User: The target is the type IV pilus modification protein PilV from Pseudomonas aeruginosa.

Target sequence: MKIRVAPIFIGGASTSDVQRNAAAMLASDLMEIMRADPDAVLNLRAQLREDSVYYKAKGSDFPAAPARCAPLPADAKERLGCWAQQASKDLPGASALLNSQFYICRSPTPGTCDNTKGSAIEIQVAWRAMDGACFNASDSTL

Starting binder: MSEISANYVYVKKGKFKLEKEGPPIKVEMVTFEGRPYLEITYARKLSPGLYATTLLFIDLDDDDFEFKIKEV

This is the structural model for those sequences.
């Protein structure tokens, strides 16, 4: 019998790891919402659409969340609004960053949005944290 | 997938190119509506005190694709 030893990770996650992982889960959740709505993501030739209701440009507002987000709304804009509301709850400082730092778009190259040319969907979520707010180097004593 | 198993990602598809030092959060091959995609998630610092996580969902349905990952 073989026993696999995970890479060296002993102890709990740091605060920055928690926020990073929460942001990754939020991005993955949105991608899953989009994949469950293929007609809004793909055109009739199964290629990425130029004009998806899920696209949100940097510098624009997310749709408003409806009064109830559970169960998840049937309308795509309402689902996106609910998602943004959850991101504001889960990530420190995110509510002030939704307009300026979050985006969903087609991307021809990482970091660039061009909904007419991109071969990828790119989702960015953002949050605030203190730089160099690292855990104590002697974390193993705690 | 929370294991630190890779410290380098390189993807090239036509003019689309990603080269990232340091471990990604997630790399996964995904079939969506009968077509292959590569999903990559990574974090980065945008500016002091400002961090982002980026998810790329890359359409792989052509012959001009190259993918590498280095394990730790």
């Amino acid at each position: 019998m073989k026993i696999r030893v995970a890479p060296i990770f002993i102890g709990g996650a740091s605060t920055s790891d928690v926020q990073r992982n929460a942001a990754a889960m939020l991005a993955s959740d949105l991608m899953e919402i989009m994949r469950a709505d293929p007609d809004a993501v793909l055109n009739l030739r199964a290629q990425l659409r130029e004009d998806s209701v899920y696209y949100k440009a940097k510098g624009s507002d997310f749709p408003a969340a409806p009064a109830r987000c559970a169960p998840l709304p049937a309308d795509a804009k309402e689902r996106l609004g609910c998602w943004a509301q959850q991101a504001s709850k889960d990530l420190p400082g995110a509510s002030a960053l939704l307009n300026s730092q979050f985006y969903i778009c087609r991307s021809p190259t990482p970091g660039t949005c061009d909904n007419t040319k991109g071969s990828a969907i790119e989702i960015q979520v953002a949050w605030r944290a203190m730089d160099g707010a690292c855990f104590n180097a002697s974390d193993s004593t705690l | 997938m929370s294991e630190i198993s890779a410290n380098y990602v390189y993807v090239k598809k036509g003019k689309f190119k990603l080269e990232k030092e340091g471990p990604p959060i997630k790399v996964e091959m995904v079939t969506f509506e009968g077509r292959p995609y590569l999903e990559i998630t990574y974090a980065r610092k945008l500016s002091p005190g400002l961090y982002a996580t980026t998810l790329l969902f890359i359409d792989l349905d052509d012959d001009d694709f190259e993918f590498k990952i280095k394990e730790v």

Expert: All structures and binding outcomes here are predictions from computer models, not measurements.

User: In the first trial, are L18→W and L46→Y bad news for binding?

Expert: Neither good nor bad, by prediction, so the starting binder remains the reference, the best design so far. Y46 gains a hydrogen bond to target Q124, which leucine only grazed, while W18 loses leucine's packing on target P110. These effects may cancel.

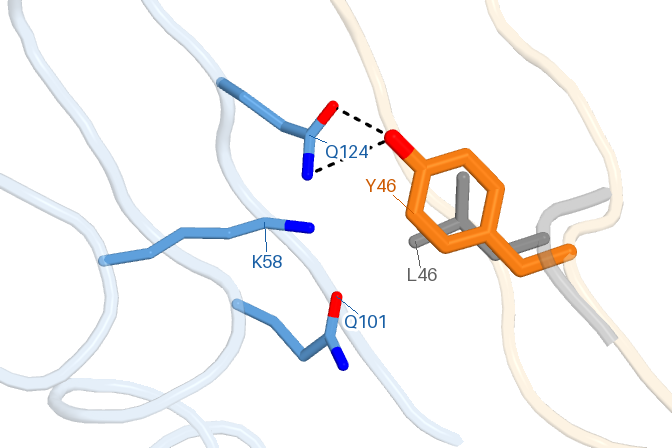
L46→Y near target Q101 and Q124, with the old side chain gray, the new one orange and target residues blue. These views use one predicted model apiece and draw its polar contacts as dashes; the text counts only contacts that most of the models share.

User: Do I25→L and L56→Y weaken or strengthen binding?

Expert: Neither; predicted binding is steady. L25 keeps target R20 but loses A24. Y56 lies against target P110 and E122 as leucine did, so the ring finds no new partner.

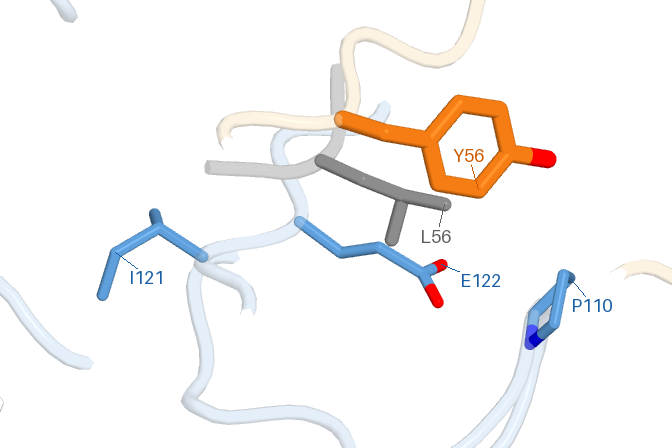
L56→Y with target P110, I121 and E122.

User: Do E39→Q and S47→N reduce binding?

Expert: No, predicted binding holds. Binder residue 39 only brushes target S28 and M31, charged or neutral, and N47 loses serine's faint touch on target D131. Both positions seem peripheral.

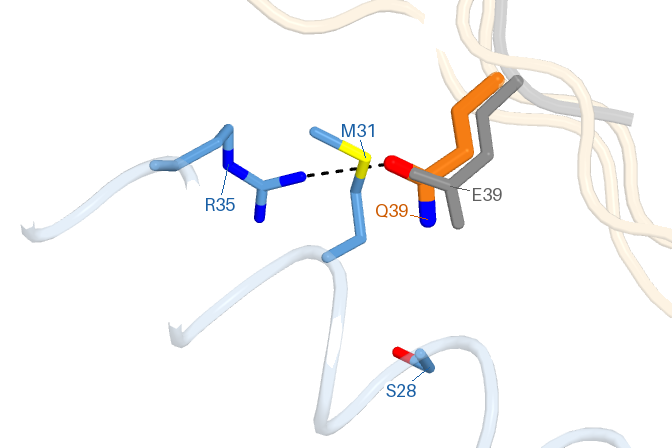
E39→Q with target S28, M31 and R35.

User: What would you anticipate from F16→I with R35→K?

Expert: Essentially no predicted change. I16 gives up the ring's packing on target P108, T109, P110 and A120, which seems dispensable here. K35 preserves arginine's hydrogen bond to the backbone of target A46.

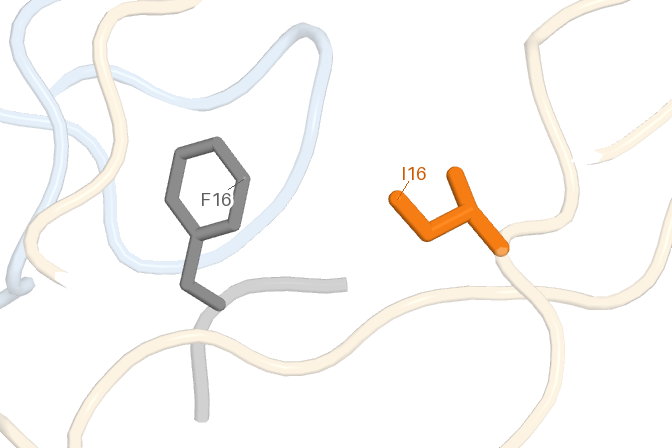
F16→I, with the old binder overlaid on the new pose and no target residue near enough to draw.

User: Imagine the reference with only K26→R and A52→T. How would its affinity compare?

Expert: Predicted affinity is comparable. R26 loses lysine's light touch on target S28, and T52 rests on target Q124 as alanine did. Binder R44's hydrogen bond to Q124 disappears without evident cost.

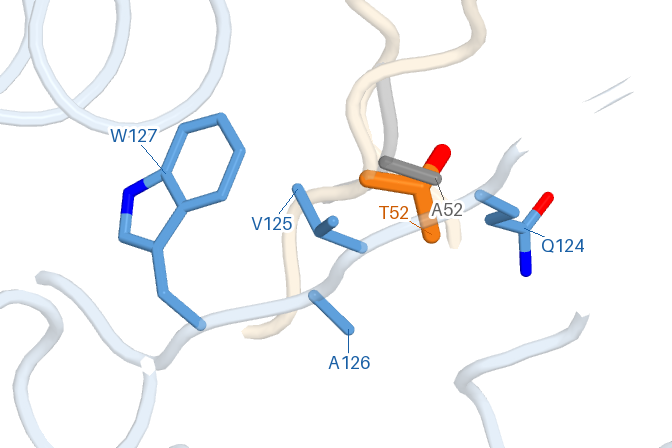
A52→T beside target Q124 through W127.

User: For L18→M with I25→L, which way does binding move?

Expert: Neither way, in the predictions. M18 preserves the nonpolar contact with target P110, and L25 again keeps target R20 but not A24. Both swaps are chemically conservative.

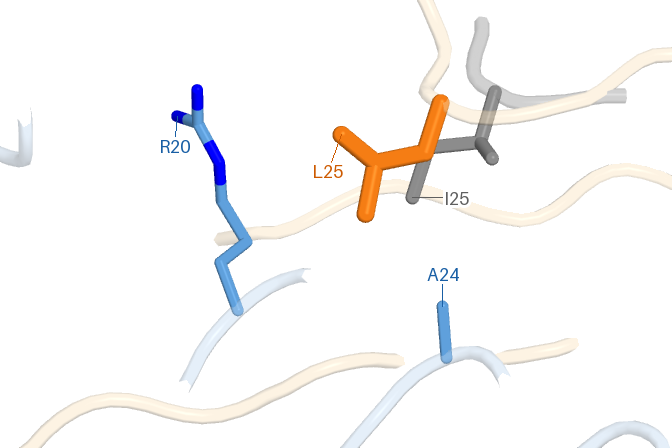
I25→L with target R20 and A24.

User: Are I4→L and D59→E bad news?

Expert: They are predicted to be neutral. Binder residue 4 has no lasting target contact either way. The longer E59 reaches target L48 and keeps its hydrogen bond to target S119, which runs between backbones and needs no particular side chain.

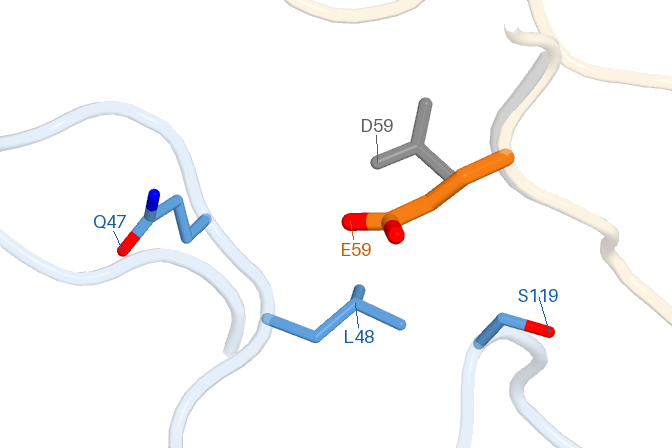
D59→E with target Q47, L48 and S119.

User: Do L18→F and K45→V weaken or strengthen binding?

Expert: Neither, as modelled. F18 leaves target P110, and V45 cannot form lysine's salt bridge with target D131. Binder F67 now meets P110 and may compensate, but the salt bridge appears inessential.

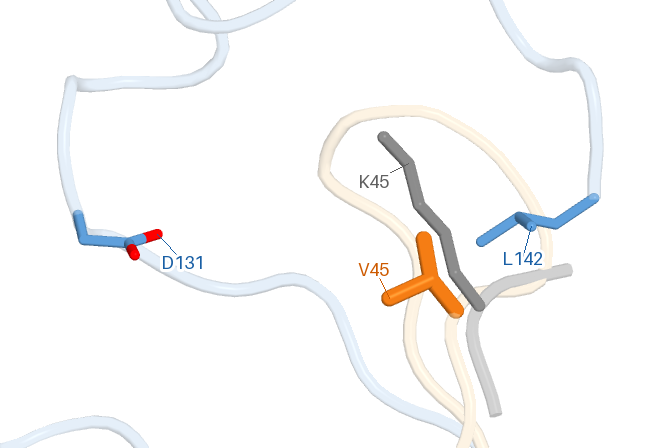
K45→V with target D131 and L142.

User: Do K17→R and G49→D reduce binding?

Expert: No, it is expected to hold. R17 loses faint contacts with target T109 and P110. D49 keeps glycine's backbone bond to target A129 and exchanges the one to D131 for a salt bridge with R128, perhaps an even trade.

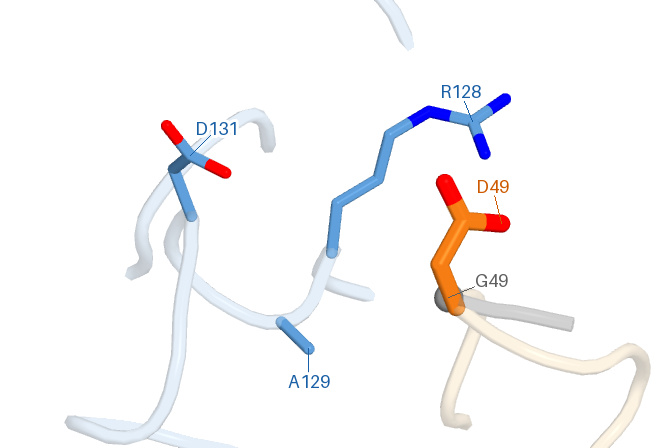
G49→D with target R128, A129 and D131.

User: What would you expect from F16→M with L55→G?

Expert: Essentially unchanged predicted binding. M16 loses the target's P108–P110 loop. G55 gives up packing on target A27, M31 and I123 but retains the backbone bond to I123. The binder shifts, bringing its D62 and F65 to target S119 and its E66 to P108, which may offset the losses.

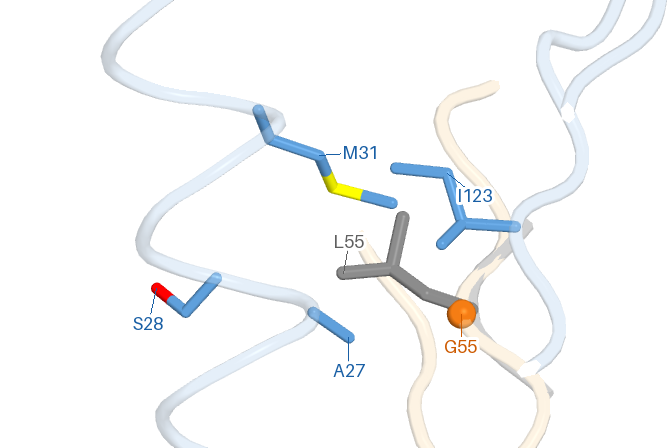
L55→G with target A27, S28, M31 and I123.

User: How would a version with R35→N and S47→G compare?

Expert: Its computed affinity is roughly the same. The shorter N35 loses the hydrogen bond to target A46, and G47 no longer grazes target D131. Neither contact seems necessary.

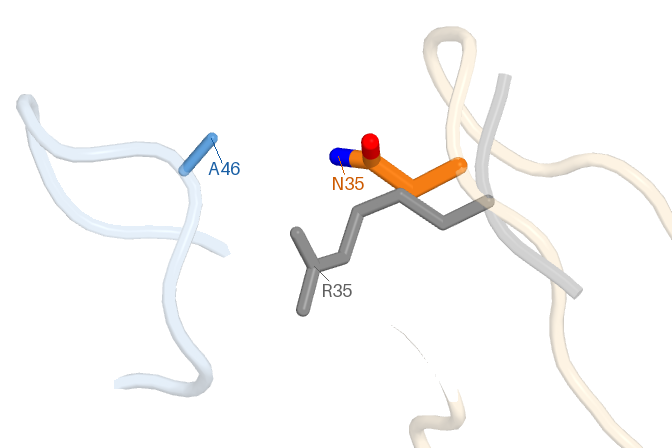
R35→N with target A46.

User: In which direction do E3→D and P48→M move binding?

Expert: No change is predicted. D3 loses glancing contacts with target A6 and P7, while M48, like proline, only skims target R128. These loop residues have little contact to lose.

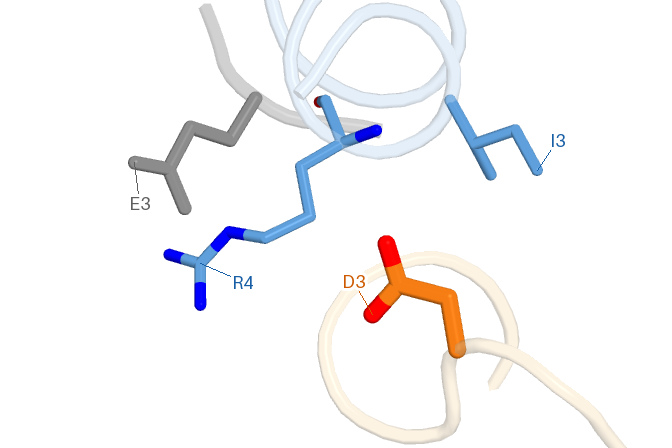
E3→D near target I3 and R4, with the old binder overlaid on the new pose.

User: Are P24→D and K26→R bad news?

Expert: No, they are good news for predicted binding, and this design becomes the reference. Where lysine only brushed target S28, R26 hydrogen-bonds to N21 and packs on A24 in the target's helix. D24, like proline, makes no stable contact. Binder I25 leaves that helix, while binder D62, F65 and E66 engage target S119 and P108.

K26→R made no such contacts and brought no gain alongside A52→T. Replacing the rigid proline may therefore help position the arginine, though neither mutation is tested alone.

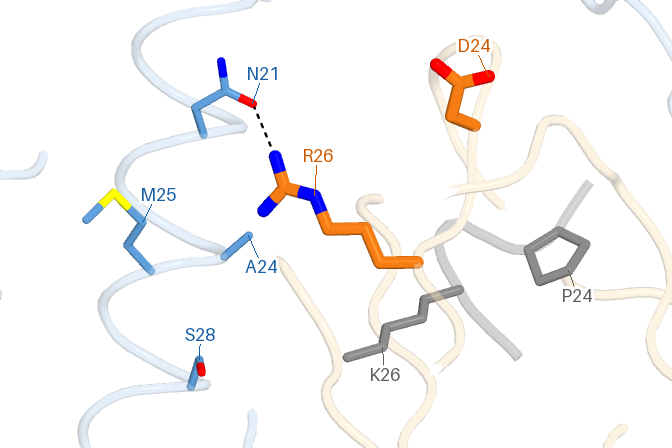
K26→R and P24→D with target N21, A24, M25 and S28.

User: Do N7→E and A52→K weaken or strengthen binding?

Expert: Neither; predicted binding matches the new reference. Binder residue 7 stays out of contact. K52 adds a hydrogen bond to target Q124 as binder R44 loses its own, so one donor may simply replace another.

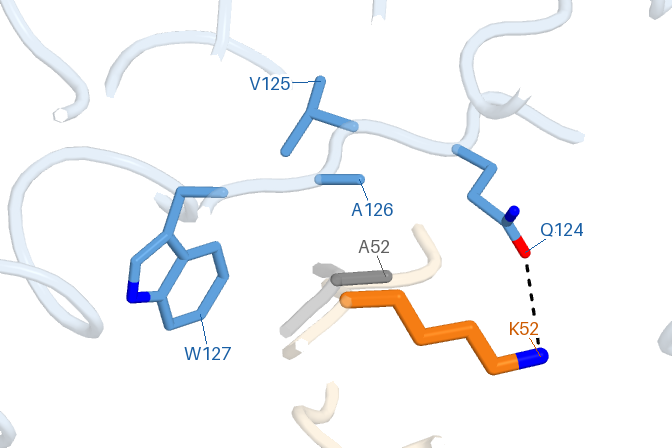
A52→K beside target Q124 through W127.

User: Do E21→D and P48→R reduce binding?

Expert: No, modelled binding holds. D21 still only grazes target R20, and R48 only grazes target R128 and D131. Opposite charges are nearby, but no salt bridge forms.

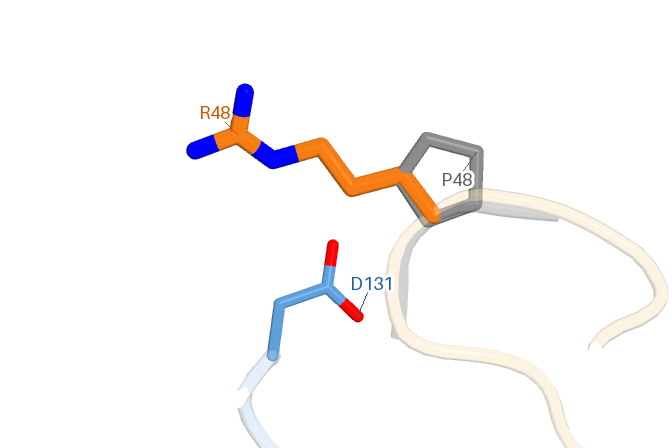
P48→R with target D131.

User: What would you anticipate from L55→H with L60→H?

Expert: A predicted decline, so the reference stands. H55 keeps target A27, M31 and the backbone bond to I123, but loses leucine's packing on I123. Binder residue 60 makes no stable contact either way. The pose shifts, and binder D62, F65 and E66 lose their contacts; new salt bridges to target R20 and R35 do not make up the difference.

Since glycine was tolerated at 55, a bulky polar ring may suit this nonpolar patch less than a gap does. H60 could also contribute.

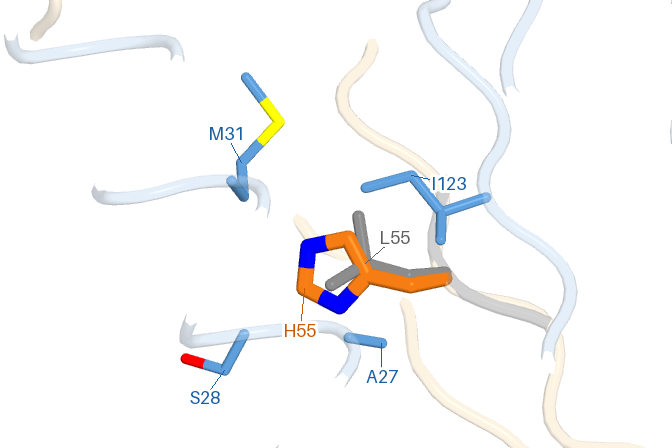
L55→H with target A27, S28, M31 and I123.

User: How would the reference compare after A6→V and Y10→W?

Expert: Predicted affinity is about equal. Both sit on the binder's first strand, and enlarging them creates no lasting target contact.

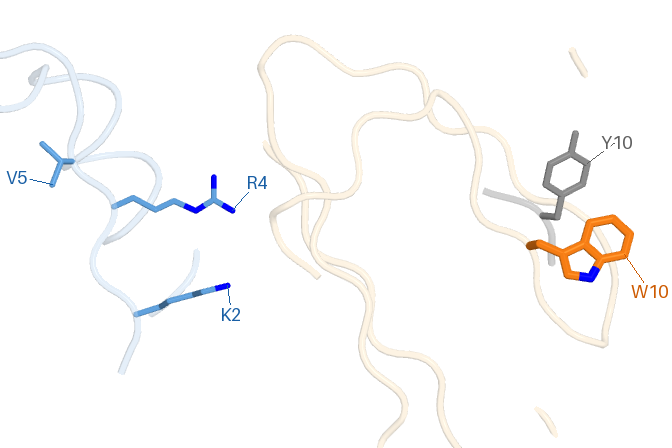
Y10→W with target K2, R4 and V5.

User: For K15→G with P23→E, which way does binding move?

Expert: Upward: predicted binding improves, and this becomes the reference. Neither original residue had a stable target contact. E23 forms a salt bridge with target R20, despite lying near the like-charged D17. G15 lightly touches target P108 and T109, and the pose shifts so that binder F16 packs on P108–P110 while binder D62 and F65 leave target S119.

Glycine's flexibility may help seat F16, but the gain cannot be divided between that and the salt bridge.

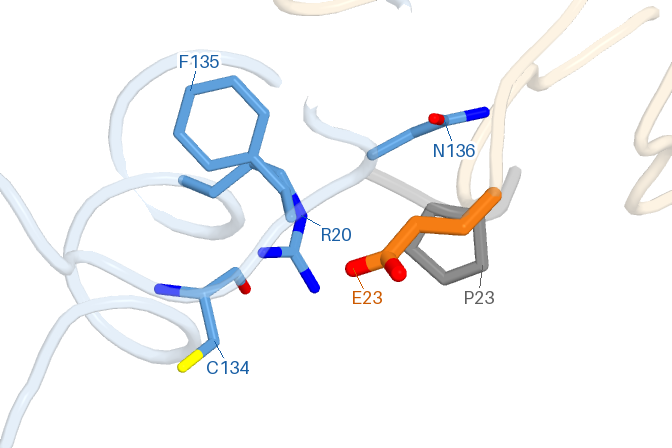
P23→E with target R20, C134, F135 and N136.

User: Are G15→A and R44→V bad news?

Expert: Yes, predicted binding falls, and the reference is kept. A15 loses glycine's light contacts, and V44 cannot hydrogen-bond to target Q124. The pose shifts, taking binder F16 off target P108–P110 and returning binder D62 and F65 to target S119.

R44's bond was lost harmlessly before, which points toward glycine 15. However, F16's packing also seemed dispensable earlier, and valine removes more than a bond, so either mutation could be responsible.

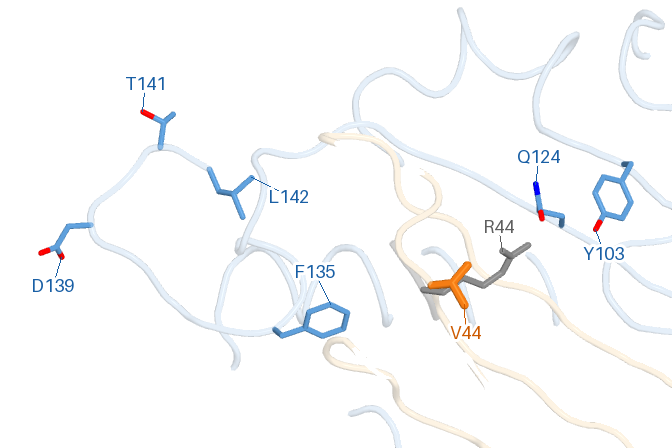
R44→V with target Y103, Q124, F135 and L142.

User: Which design is best overall, and what does this target want?

Expert: The best carries K15→G, P23→E, P24→D and K26→R. It is predicted to bind far better than the start, with a confidently modelled interface.

Final binder: MSEISANYVYVKKGGFKLEKEGEDIRVEMVTFEGRPYLEITYARKLSPGLYATTLLFIDLDDDDFEFKIKEV

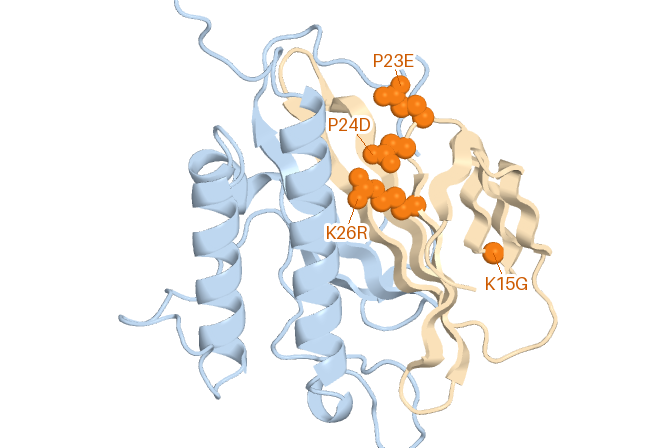
The final complex, with the target pale blue, the binder pale orange and side chains that differ from the start as orange spheres.

The predictions favor a binder strand, running through residues 49–59, that pairs backbone to backbone with target S119–A129. Around it, binder Y51 packs on target W127, F57 on M31 and R35, and F32 on R35, P38, V41 and L42. These aromatics are never varied, so their importance is inferred from contacts alone.

The gains come from paired mutations at the edges. Facing the target's helix, the predictions favor acidic residues in place of prolines 23 and 24, both salt-bridged to target R20 in the final model, and arginine at 26 to reach target N21. By the target's P108–P110 loop, they favor glycine at 15 beside F16.

They argue for keeping binder position 55 nonpolar and retaining R44, and against the pairs L55→H with L60→H and G15→A with R44→V. Binder positions 18, 35, 47, 48 and 52 tolerate the substitutions tried, and an extra hydrogen bond or salt bridge does not reliably improve predicted binding.